Predicted effects of sequence edits in a nanobody directed at ThiS

The target was the sulfur transfer protein ThiS from Spiribacter.

Target sequence: MTQRIELFGVLREAVGASEVSLDLEPPVTVDEVLEHLQATYPGVMPHLPRVACAVGDEMRSRQSVLAQDETLVLLPPVSGG

Starting nanobody (both chains numbered sequentially, without an antibody scheme): EVQLVESGGGLVQPGGSLRLSCAASGFTFSDHWMSWVRQAPGKGLEWIGTILYDGREFYNPSLKSLVTISRDNSKNTLYLQMNSLRAEDTATYYCAASPGEIFPLQDFDGFYWGQGTTVTVSS

Computed backbone of the complex, before any changes:
């Protein structure tokens, strides 16, 4: 099982793709997904603290649990210095 | 010159509905994520929602049941439909365009803003 993630803006640039799949088995929390993403793609680390998280049209907290077949959408903040 | 001009504000009774518009010019409207943000008197900015250029909509969870954002790219216009309005919805409502794929959390550096339109909910 994998966890799908959709990436925009500075996150897409840091990862080099608009979508990735991580080797994680749901159920997992959003926080756990973000930790795995950072470990796999260290270039996202400066941005992740301020990223908004969503599934479908619903904003999700980082403590939220992701079900099977949910794609996590990461909505980046202003790219910073 | 980038311009965002909100309209449709005014006085409305509690329980009423109101539709706000934002006319955009000076940029390629269809390429931008668009947001509504409001500021109640004496309060900070409160994000209402964002519509992406692919039509996906994201809302402040506390407001999701009360509002609907839409866009008409052929008219360069952003809309906010508000229903079941209450006194606490009294605010100045702003249209904002992100400069890229940037989501309006607490930091709006580089965003284009309108002047706002005032909504007053009162008997």
């Amino acid at each position: 099982m994998t966890q799908r993630i959709e990436l925009f803006g500075v996150l897409r640039e840091a990862v080099g793709a608009s979508e990735v799949s991580l080797d994680l088995e749901p159920p997992v929390t959003v926080d756990e997904v973000l930790e795995h993403l950072q470990a796999t793609y260290p270039g996202v680390m400066p941005h992740l603290p301020r990223v908004a998280c969503a599934v479908g049209d619903e904003m999700r907290s980082r403590q939220s649990v992701l079900a099977q077949d949910e794609t996590l959408v990461l909505l980046p903040p202003v790219s910073g210095g | 010159e980038v311009q965002l001009v909100e309209s449709g504000g005014g006085l409305v009774q509690p329980g009423g509905s109101l539709r706000l518009s934002c006319a955009a010019s000076g940029f390629t409207f269809s390429d931008h994520w668009m947001s509504w943000v409001r500021q109640a008197p004496g309060k900070g900015l409160e994000w209402i929602g964002t519509i992406l250029y692919d039509g996906r909509e994201f809302y402040n969870p506390s407001l999701k049941s009360l509002v609907t954002i839409s866009r008409d790219n052929s008219k360069n216009t952003l809309y906010l439909q508000m229903n079941s309005l209450r006194a606490e919805d009294t605010a100045t409502y702003y249209c904002a365009a992100s400069p890229g794929e940037i989501f309006p959390l607490q930091d709006f550096d580089g965003f284009y803003w309108g002047q706002g339109t005032t909504v007053t909910v009162s008997s």

No binding measurements were used; every structure and effect described here was predicted.

The first candidate combined Arg56Asn in CDR2 with Leu105Lys in CDR3 and was a poorer predicted binder than the starting design. Arg56 had formed a salt bridge with target Glu6, which the shorter, neutral Asn scarcely reached. Leu105 had rested against target Val51 and Ala52, whereas Lys only grazed these residues and the similarly charged Arg50. Either loss could have been responsible. The starting design remained the template, the best design so far and the basis for further edits.

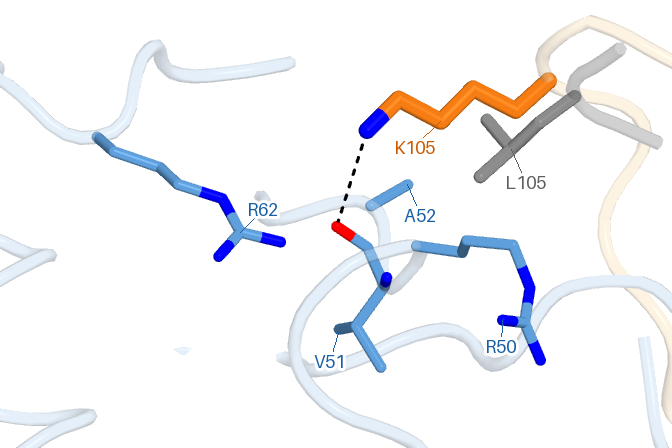
Leu105Lys is shown with the old side chain in gray, the new one in orange, and target Arg50, Val51, Ala52 and Arg62 in blue. These views use one predicted model apiece and draw its polar contacts as dashes; the discussion ignores those that don't recur across predictions.

The CDR3 edits Phe103Gly and Phe108His were together predicted to weaken binding. Phe103 had packed against target Ala52, Met59 and Leu75 and made a backbone hydrogen bond with Pro76; Gly kept only a faint contact with Pro76. His108 lost the marginal contact of Phe108 with target Val78. The binder also shifted, rearranging contacts elsewhere. Stripping a side chain from a hydrophobic patch was the likelier cause, although the edits were not separated.

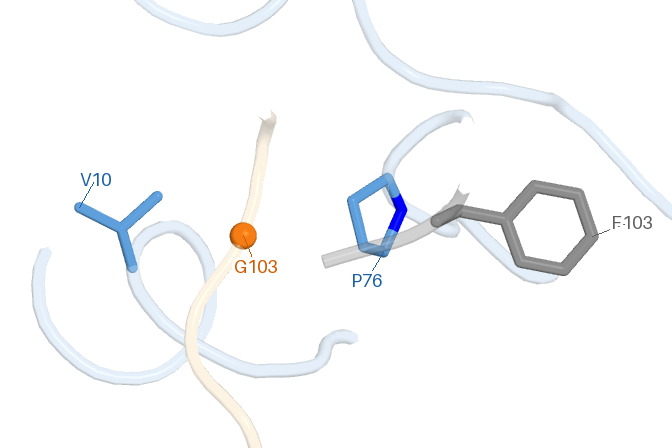
Phe103Gly is shown near target Val10 and Pro76, with the old binder laid onto the new pose.

Phe103Ile, made alone, was predicted to strengthen binding. Ile retained the packing against target Leu75 and the backbone hydrogen bond with Pro76, but no longer reached Ala52 or Met59. Elsewhere, binder Phe58 exchanged target Met59 for Val73, Tyr59 gained packing and a backbone hydrogen bond with target Asp57, and Leu105 left target Ala52. A smaller hydrophobic side chain may have let CDR2 settle more favorably. This candidate became the template.

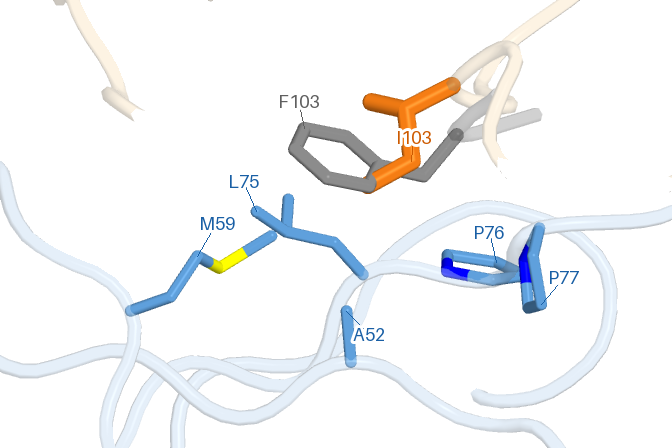
Phe103Ile is shown among target Ala52, Met59, Leu75, Pro76 and Pro77.

With Trp33Leu in CDR1 and Asp107Leu in CDR3, predicted affinity was much lower. In the template, Trp33 lay against target Phe8 and Leu75, and Asp107 against target Val78. The candidate could not be placed reliably on the target, so its contacts were unknown. Leu plausibly covered too little of the surface occupied by the broad indole ring, but the edit at 107 may also have contributed.

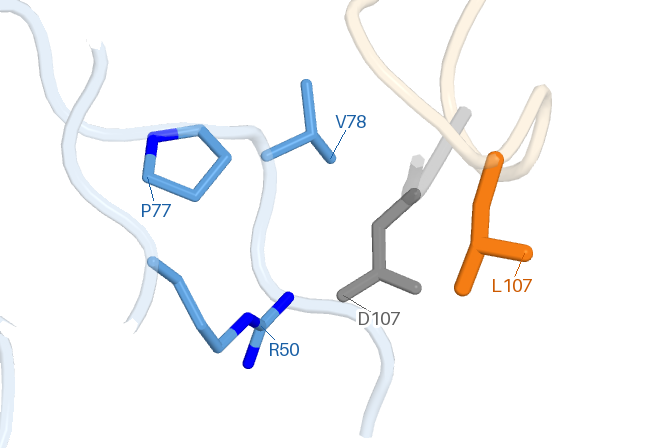
Asp107Leu is shown with target Arg50, Pro77 and Val78.

The pairing of Leu52Met in CDR2 with Leu105Met in CDR3 was predicted to be deleterious. Met52 packed against target Phe8 as Leu had done. At 105, packing against target Pro77 gave way to glancing contacts with Ala52 and Pro77. The more flexible Met may have fitted less snugly than branched Leu, although the cost could not be assigned to one position.

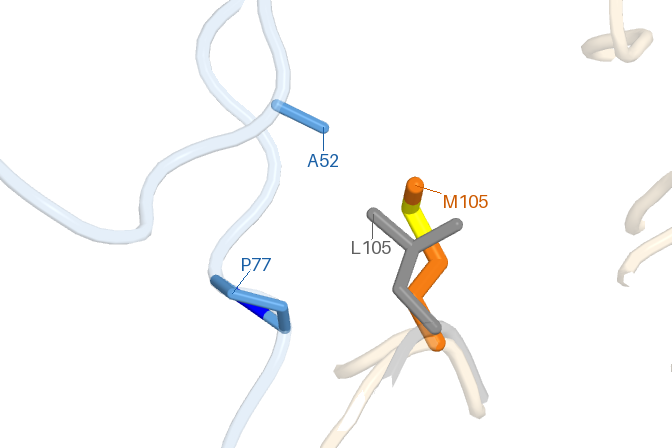
Leu105Met is shown beside target Ala52 and Pro77.

Ile102Trp in CDR3 was predicted to be neutral and was not retained. Ile102 had contacted target Pro76, Val78 and Ser79, while Trp packed only against Val78. The added bulk brought no advantage, and the narrower footprint carried no evident penalty, suggesting that this side chain contributed little.

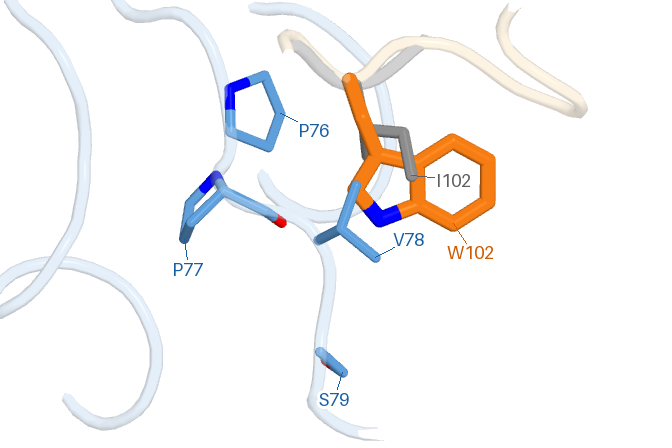
Ile102Trp is shown along target Pro76, Pro77, Val78 and Ser79.

A candidate carrying Leu52Tyr and Phe58Gly, both in CDR2, was a far poorer predicted binder. Leu52 had contacted target Phe8, and Phe58 had spanned target Ala54, Asp57, Val73 and Leu75. No dependable binding geometry emerged after the edits. One added a bulky ring and the other removed an entire side chain, so crowding, lost packing or both could have been involved.

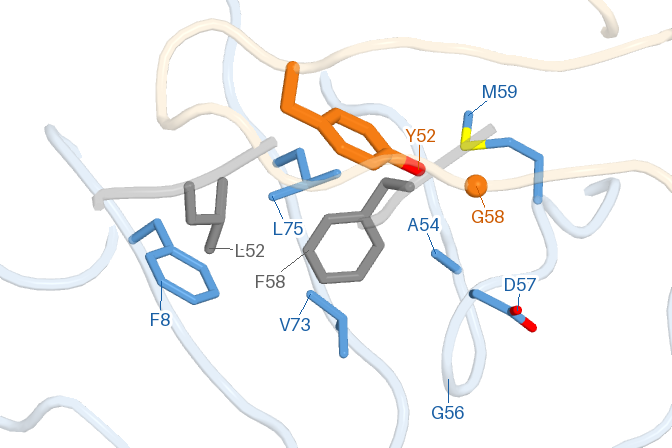
Phe58Gly and Leu52Tyr are shown with target Phe8, Ala54, Gly56, Asp57, Met59, Val73 and Leu75.

The single edit Phe58Leu was predicted to weaken binding. Leu kept the contacts with target Asp57 and Leu75 but lost those with Ala54 and Val73. The changes extended beyond CDR2: framework Pro61 separated from target Glu58, and Ile103 lost both its packing against target Leu75 and its hydrogen bond with Pro76. The side chain at 58 thus appeared to influence how CDR3 was seated.

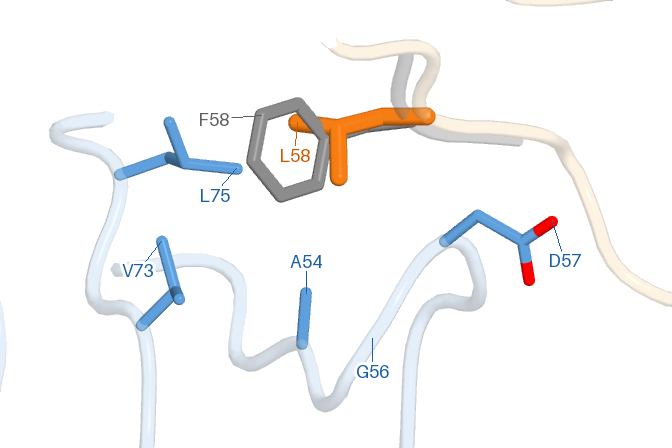
Phe58Leu is shown with target Ala54, Gly56, Asp57, Val73 and Leu75.

Trp33Pro in CDR1 together with Glu101Asp in CDR3 was predicted to be strongly deleterious. Trp33 had covered target Phe8 and Leu75. Glu101 had packed against target Phe8, hydrogen-bonded to the backbone of Gly9 and formed a salt bridge with Arg12. The modelled complex was too uncertain to interpret. Pro removed the aromatic surface and restricted the backbone, while Asp kept the charge with a shorter reach; either could have disrupted the site.

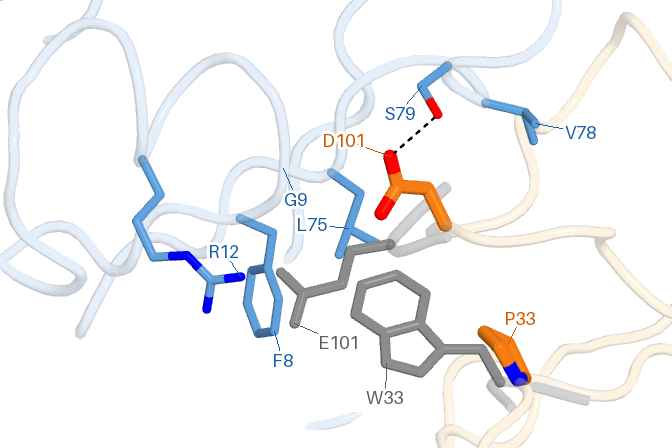
Glu101Asp and Trp33Pro are shown with target Phe8, Gly9, Arg12, Leu75, Val78 and Ser79.

When Arg56Trp in CDR2 was combined with Glu101Arg in CDR3, predicted affinity fell sharply. The original residues had formed salt bridges with target Glu6 and Arg12, respectively. Trp could not replace the first, and Arg at 101 would have faced a like charge at the second. Lost charge complementarity was a reasonable inference, but no trustworthy pose was available to support it.

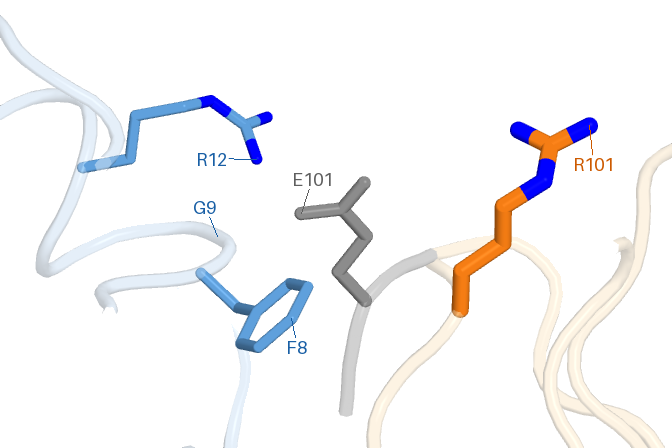
Glu101Arg is shown near target Phe8, Gly9 and Arg12, with the variant laid onto the earlier design's pose.

Tyr59Trp in CDR2 and Asp107Glu in CDR3 left predicted affinity about unchanged, and the template was kept. Trp59 preserved the packing against target Asp57 and the backbone hydrogen bonds with Asp57 and Met59, bonds that need no particular side chain. Glu107 gave up packing against target Val78 and only brushed Arg50 and Pro77. Binder Ile103 gained target Met59 but lost its hydrogen bond with Pro76, while Leu52 and Pro61 lost contact with target Phe8 and Met59, respectively. These changes apparently balanced or mattered little.

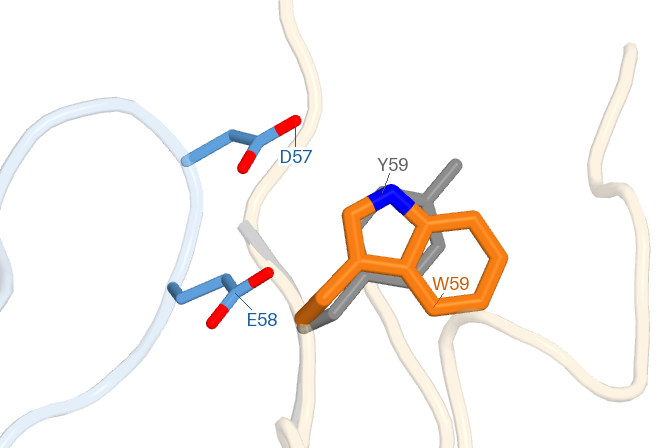
Tyr59Trp is shown beside target Asp57 and Glu58.

The CDR2 edit Phe58Val was predicted to be neutral and was not carried forward. Of the target residues under the Phe ring, Val retained only Leu75. Meanwhile, binder Leu105 moved from target Pro77 to Ala52 and Met59, perhaps in compensation. Val was tolerated where the larger Leu was not, so size alone did not explain this position. One possible distinction was that Val left the Ile103 contacts intact.

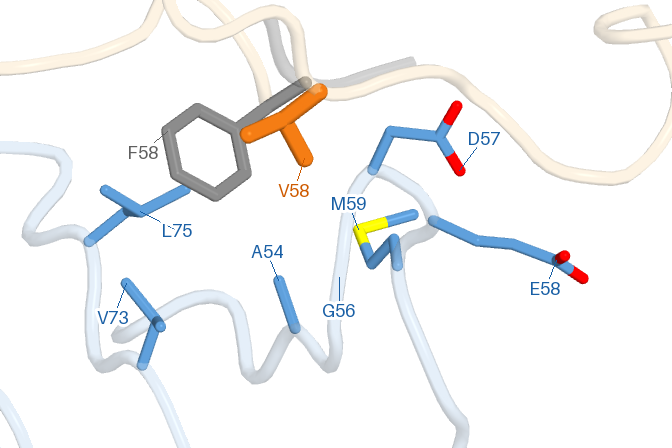
Phe58Val is shown with target Ala54, Gly56, Asp57, Glu58, Met59, Val73 and Leu75.

Leu52Phe, also in CDR2, was predicted to weaken binding greatly. Phe maintained the contact with target Phe8 and added one with Leu75, so the contacts did not explain the result. An aromatic ring may have been hard to accommodate here, which would also fit the earlier candidate containing Leu52Tyr.

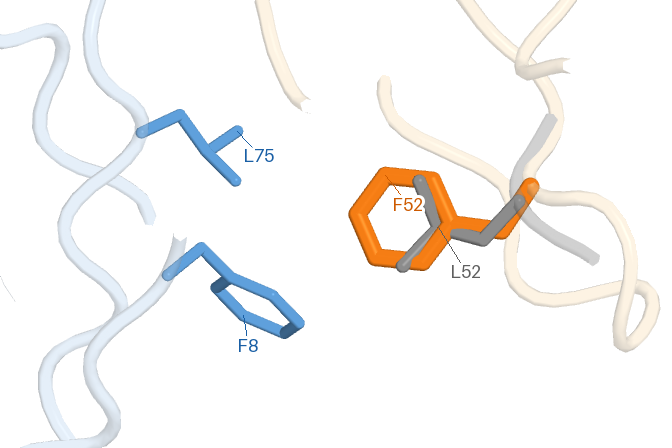
Leu52Phe is shown with target Phe8 and Leu75.

The adjacent CDR3 edits Glu101Tyr and Ile102Trp gave a poorer predicted binder. The pose shifted, and Tyr101 lay against target Pro77 and Val78, abandoning the interactions of Glu with Phe8, Gly9 and Arg12. Trp102 now packed against target Ala52, Met59 and Leu75 and made backbone hydrogen bonds with Pro76 and Val78. Binder Ile103 lost its hold on target Leu75 and Pro76, as did Leu105 on Pro77. Because Ile102Trp alone had been neutral, the cost probably arose from replacing Glu101 or from the combination.

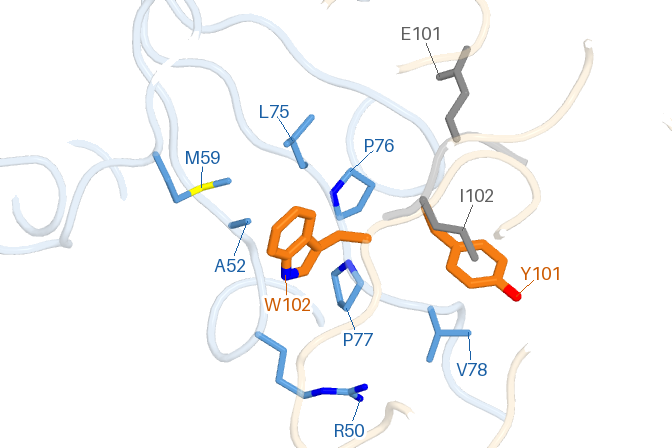
Ile102Trp and Glu101Tyr are shown with target Arg50, Ala52, Met59, Leu75, Pro76, Pro77 and Val78.

Glu57Thr in CDR2 with Ile102Gly in CDR3 was predicted to be beneficial. Binder Glu57 had sat close to target Asp57, and neutral Thr, which made little contact, presumably relieved the repulsion. Gly102 only skimmed target Pro76, Pro77 and Val78, but binder Pro99 and Phe111 now packed against Val78, possibly using space vacated by Ile. Phe58 regained target Met59, whereas Tyr59 lost its interactions with target Asp57 and Pro61 its contact with target Glu58. Neither edit was isolated, and both entered the template.

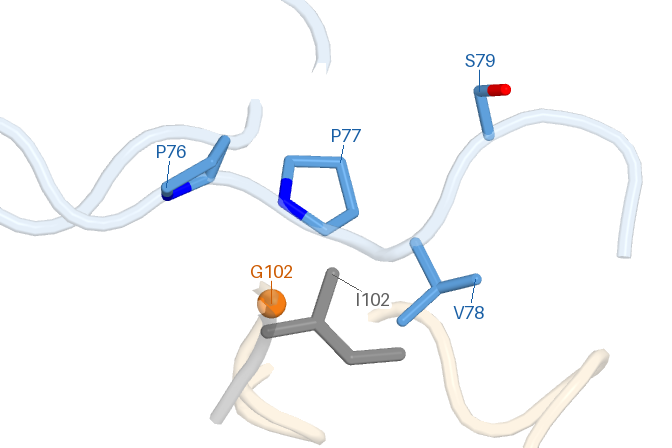
Ile102Gly is shown along target Pro76, Pro77, Val78 and Ser79.

With Tyr53Asp in CDR2 and Asp107Tyr in CDR3, predicted affinity was higher. Position 53 had no persistent target contact before or after the edit. In this template Asp107 formed a salt bridge with target Arg50, which Tyr replaced with packing against Arg50 and Pro77. Aromatic rings can stack favorably on both arginine and proline, offering a plausible explanation, although an indirect effect of Asp53 could not be excluded. Both edits were carried forward.

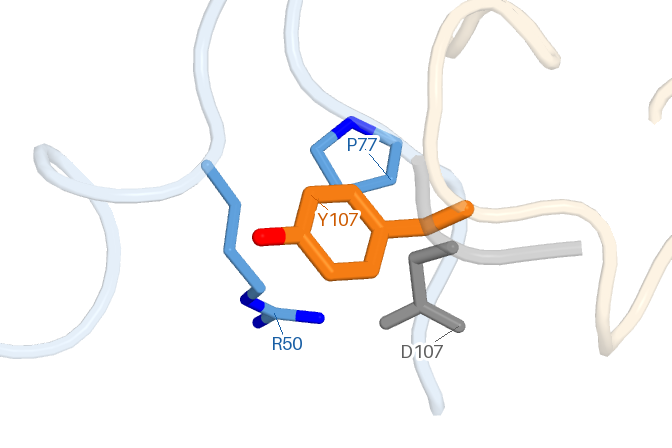
Asp107Tyr is shown with target Arg50 and Pro77.

Pro99Gln in CDR3 produced no appreciable change in predicted affinity and was not adopted. Pro99 had packed against target Val78, whereas Gln made only slight contact with it. Neither that packing nor the rigidity of Pro appeared essential.

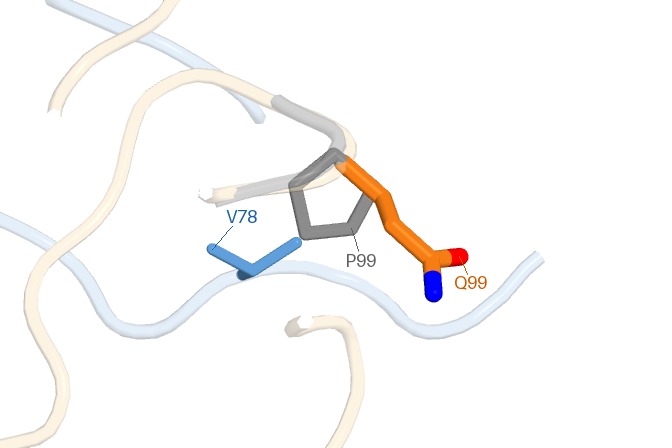
Pro99Gln is shown beside target Val78.

The CDR3 pair Gly110Glu and Phe111Met was predicted to be deleterious. Gly110 had hardly reached target Val78, while Glu packed against both Val78 and Ser79, and Met111 kept the contact of Phe with Val78. Binder Glu101 and Leu105 gained packing with target Gly9 and Ala52, respectively, and Ile103 gained a backbone hydrogen bond with target Val78. These added contacts did not account for the outcome. Lost glycine flexibility, partial burial of a charge or removal of the aromatic ring may have outweighed them.

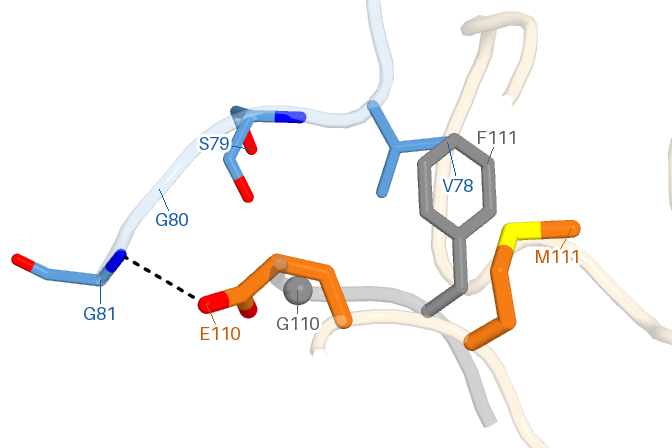
Gly110Glu and Phe111Met are shown with target Val78, Ser79, Gly80 and Gly81.

The best design overall carried Tyr53Asp, Glu57Thr, Ile102Gly, Phe103Ile and Asp107Tyr. It was a far better predicted binder than the starting nanobody, and its interface was modelled with confidence.

Final sequence: EVQLVESGGGLVQPGGSLRLSCAASGFTFSDHWMSWVRQAPGKGLEWIGTILDDGRTFYNPSLKSLVTISRDNSKNTLYLQMNSLRAEDTATYYCAASPGEGIPLQYFDGFYWGQGTTVTVSS

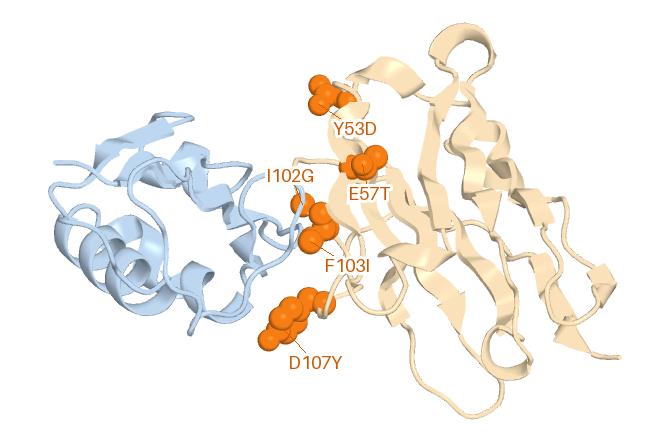
The whole final complex is shown with the target in pale blue, the binder in pale orange and the side chains that differ from the start as orange spheres.

Taken together, the predictions favored a binder that covered the hydrophobic surface around target Phe8 and Leu75 with Trp33, Leu52, Phe58 and Ile103. Ile was preferred to Phe at 103, where the backbone also bonded to target Pro76, and position 58 accepted Val but fared worse with Leu. Complementary charges surrounded this core, with binder Arg56 facing target Glu6 and binder Glu101 facing target Arg12. In the framework, Lys64 paired with target Asp57 and Glu58, and Trp47 and Pro61 rested on target Met59, although these positions were never varied. On the evidence of paired edits, the predictions also favored a neutral residue at 57, Gly at 102 and Tyr at 107 against target Arg50 and Pro77. Positions 59 and 99 tolerated the substitutions tried.

The predictions argued most directly against an aromatic ring at binder position 52. They also disfavored every candidate that replaced Trp33, Arg56, Glu101 or Leu105, put Gly at 58 or 103, or changed Gly110 and Phe111, though each of those edits was made alongside another. Additional contacts alone were no guarantee of higher predicted affinity, which appeared to depend more on the fit and charge of each side chain.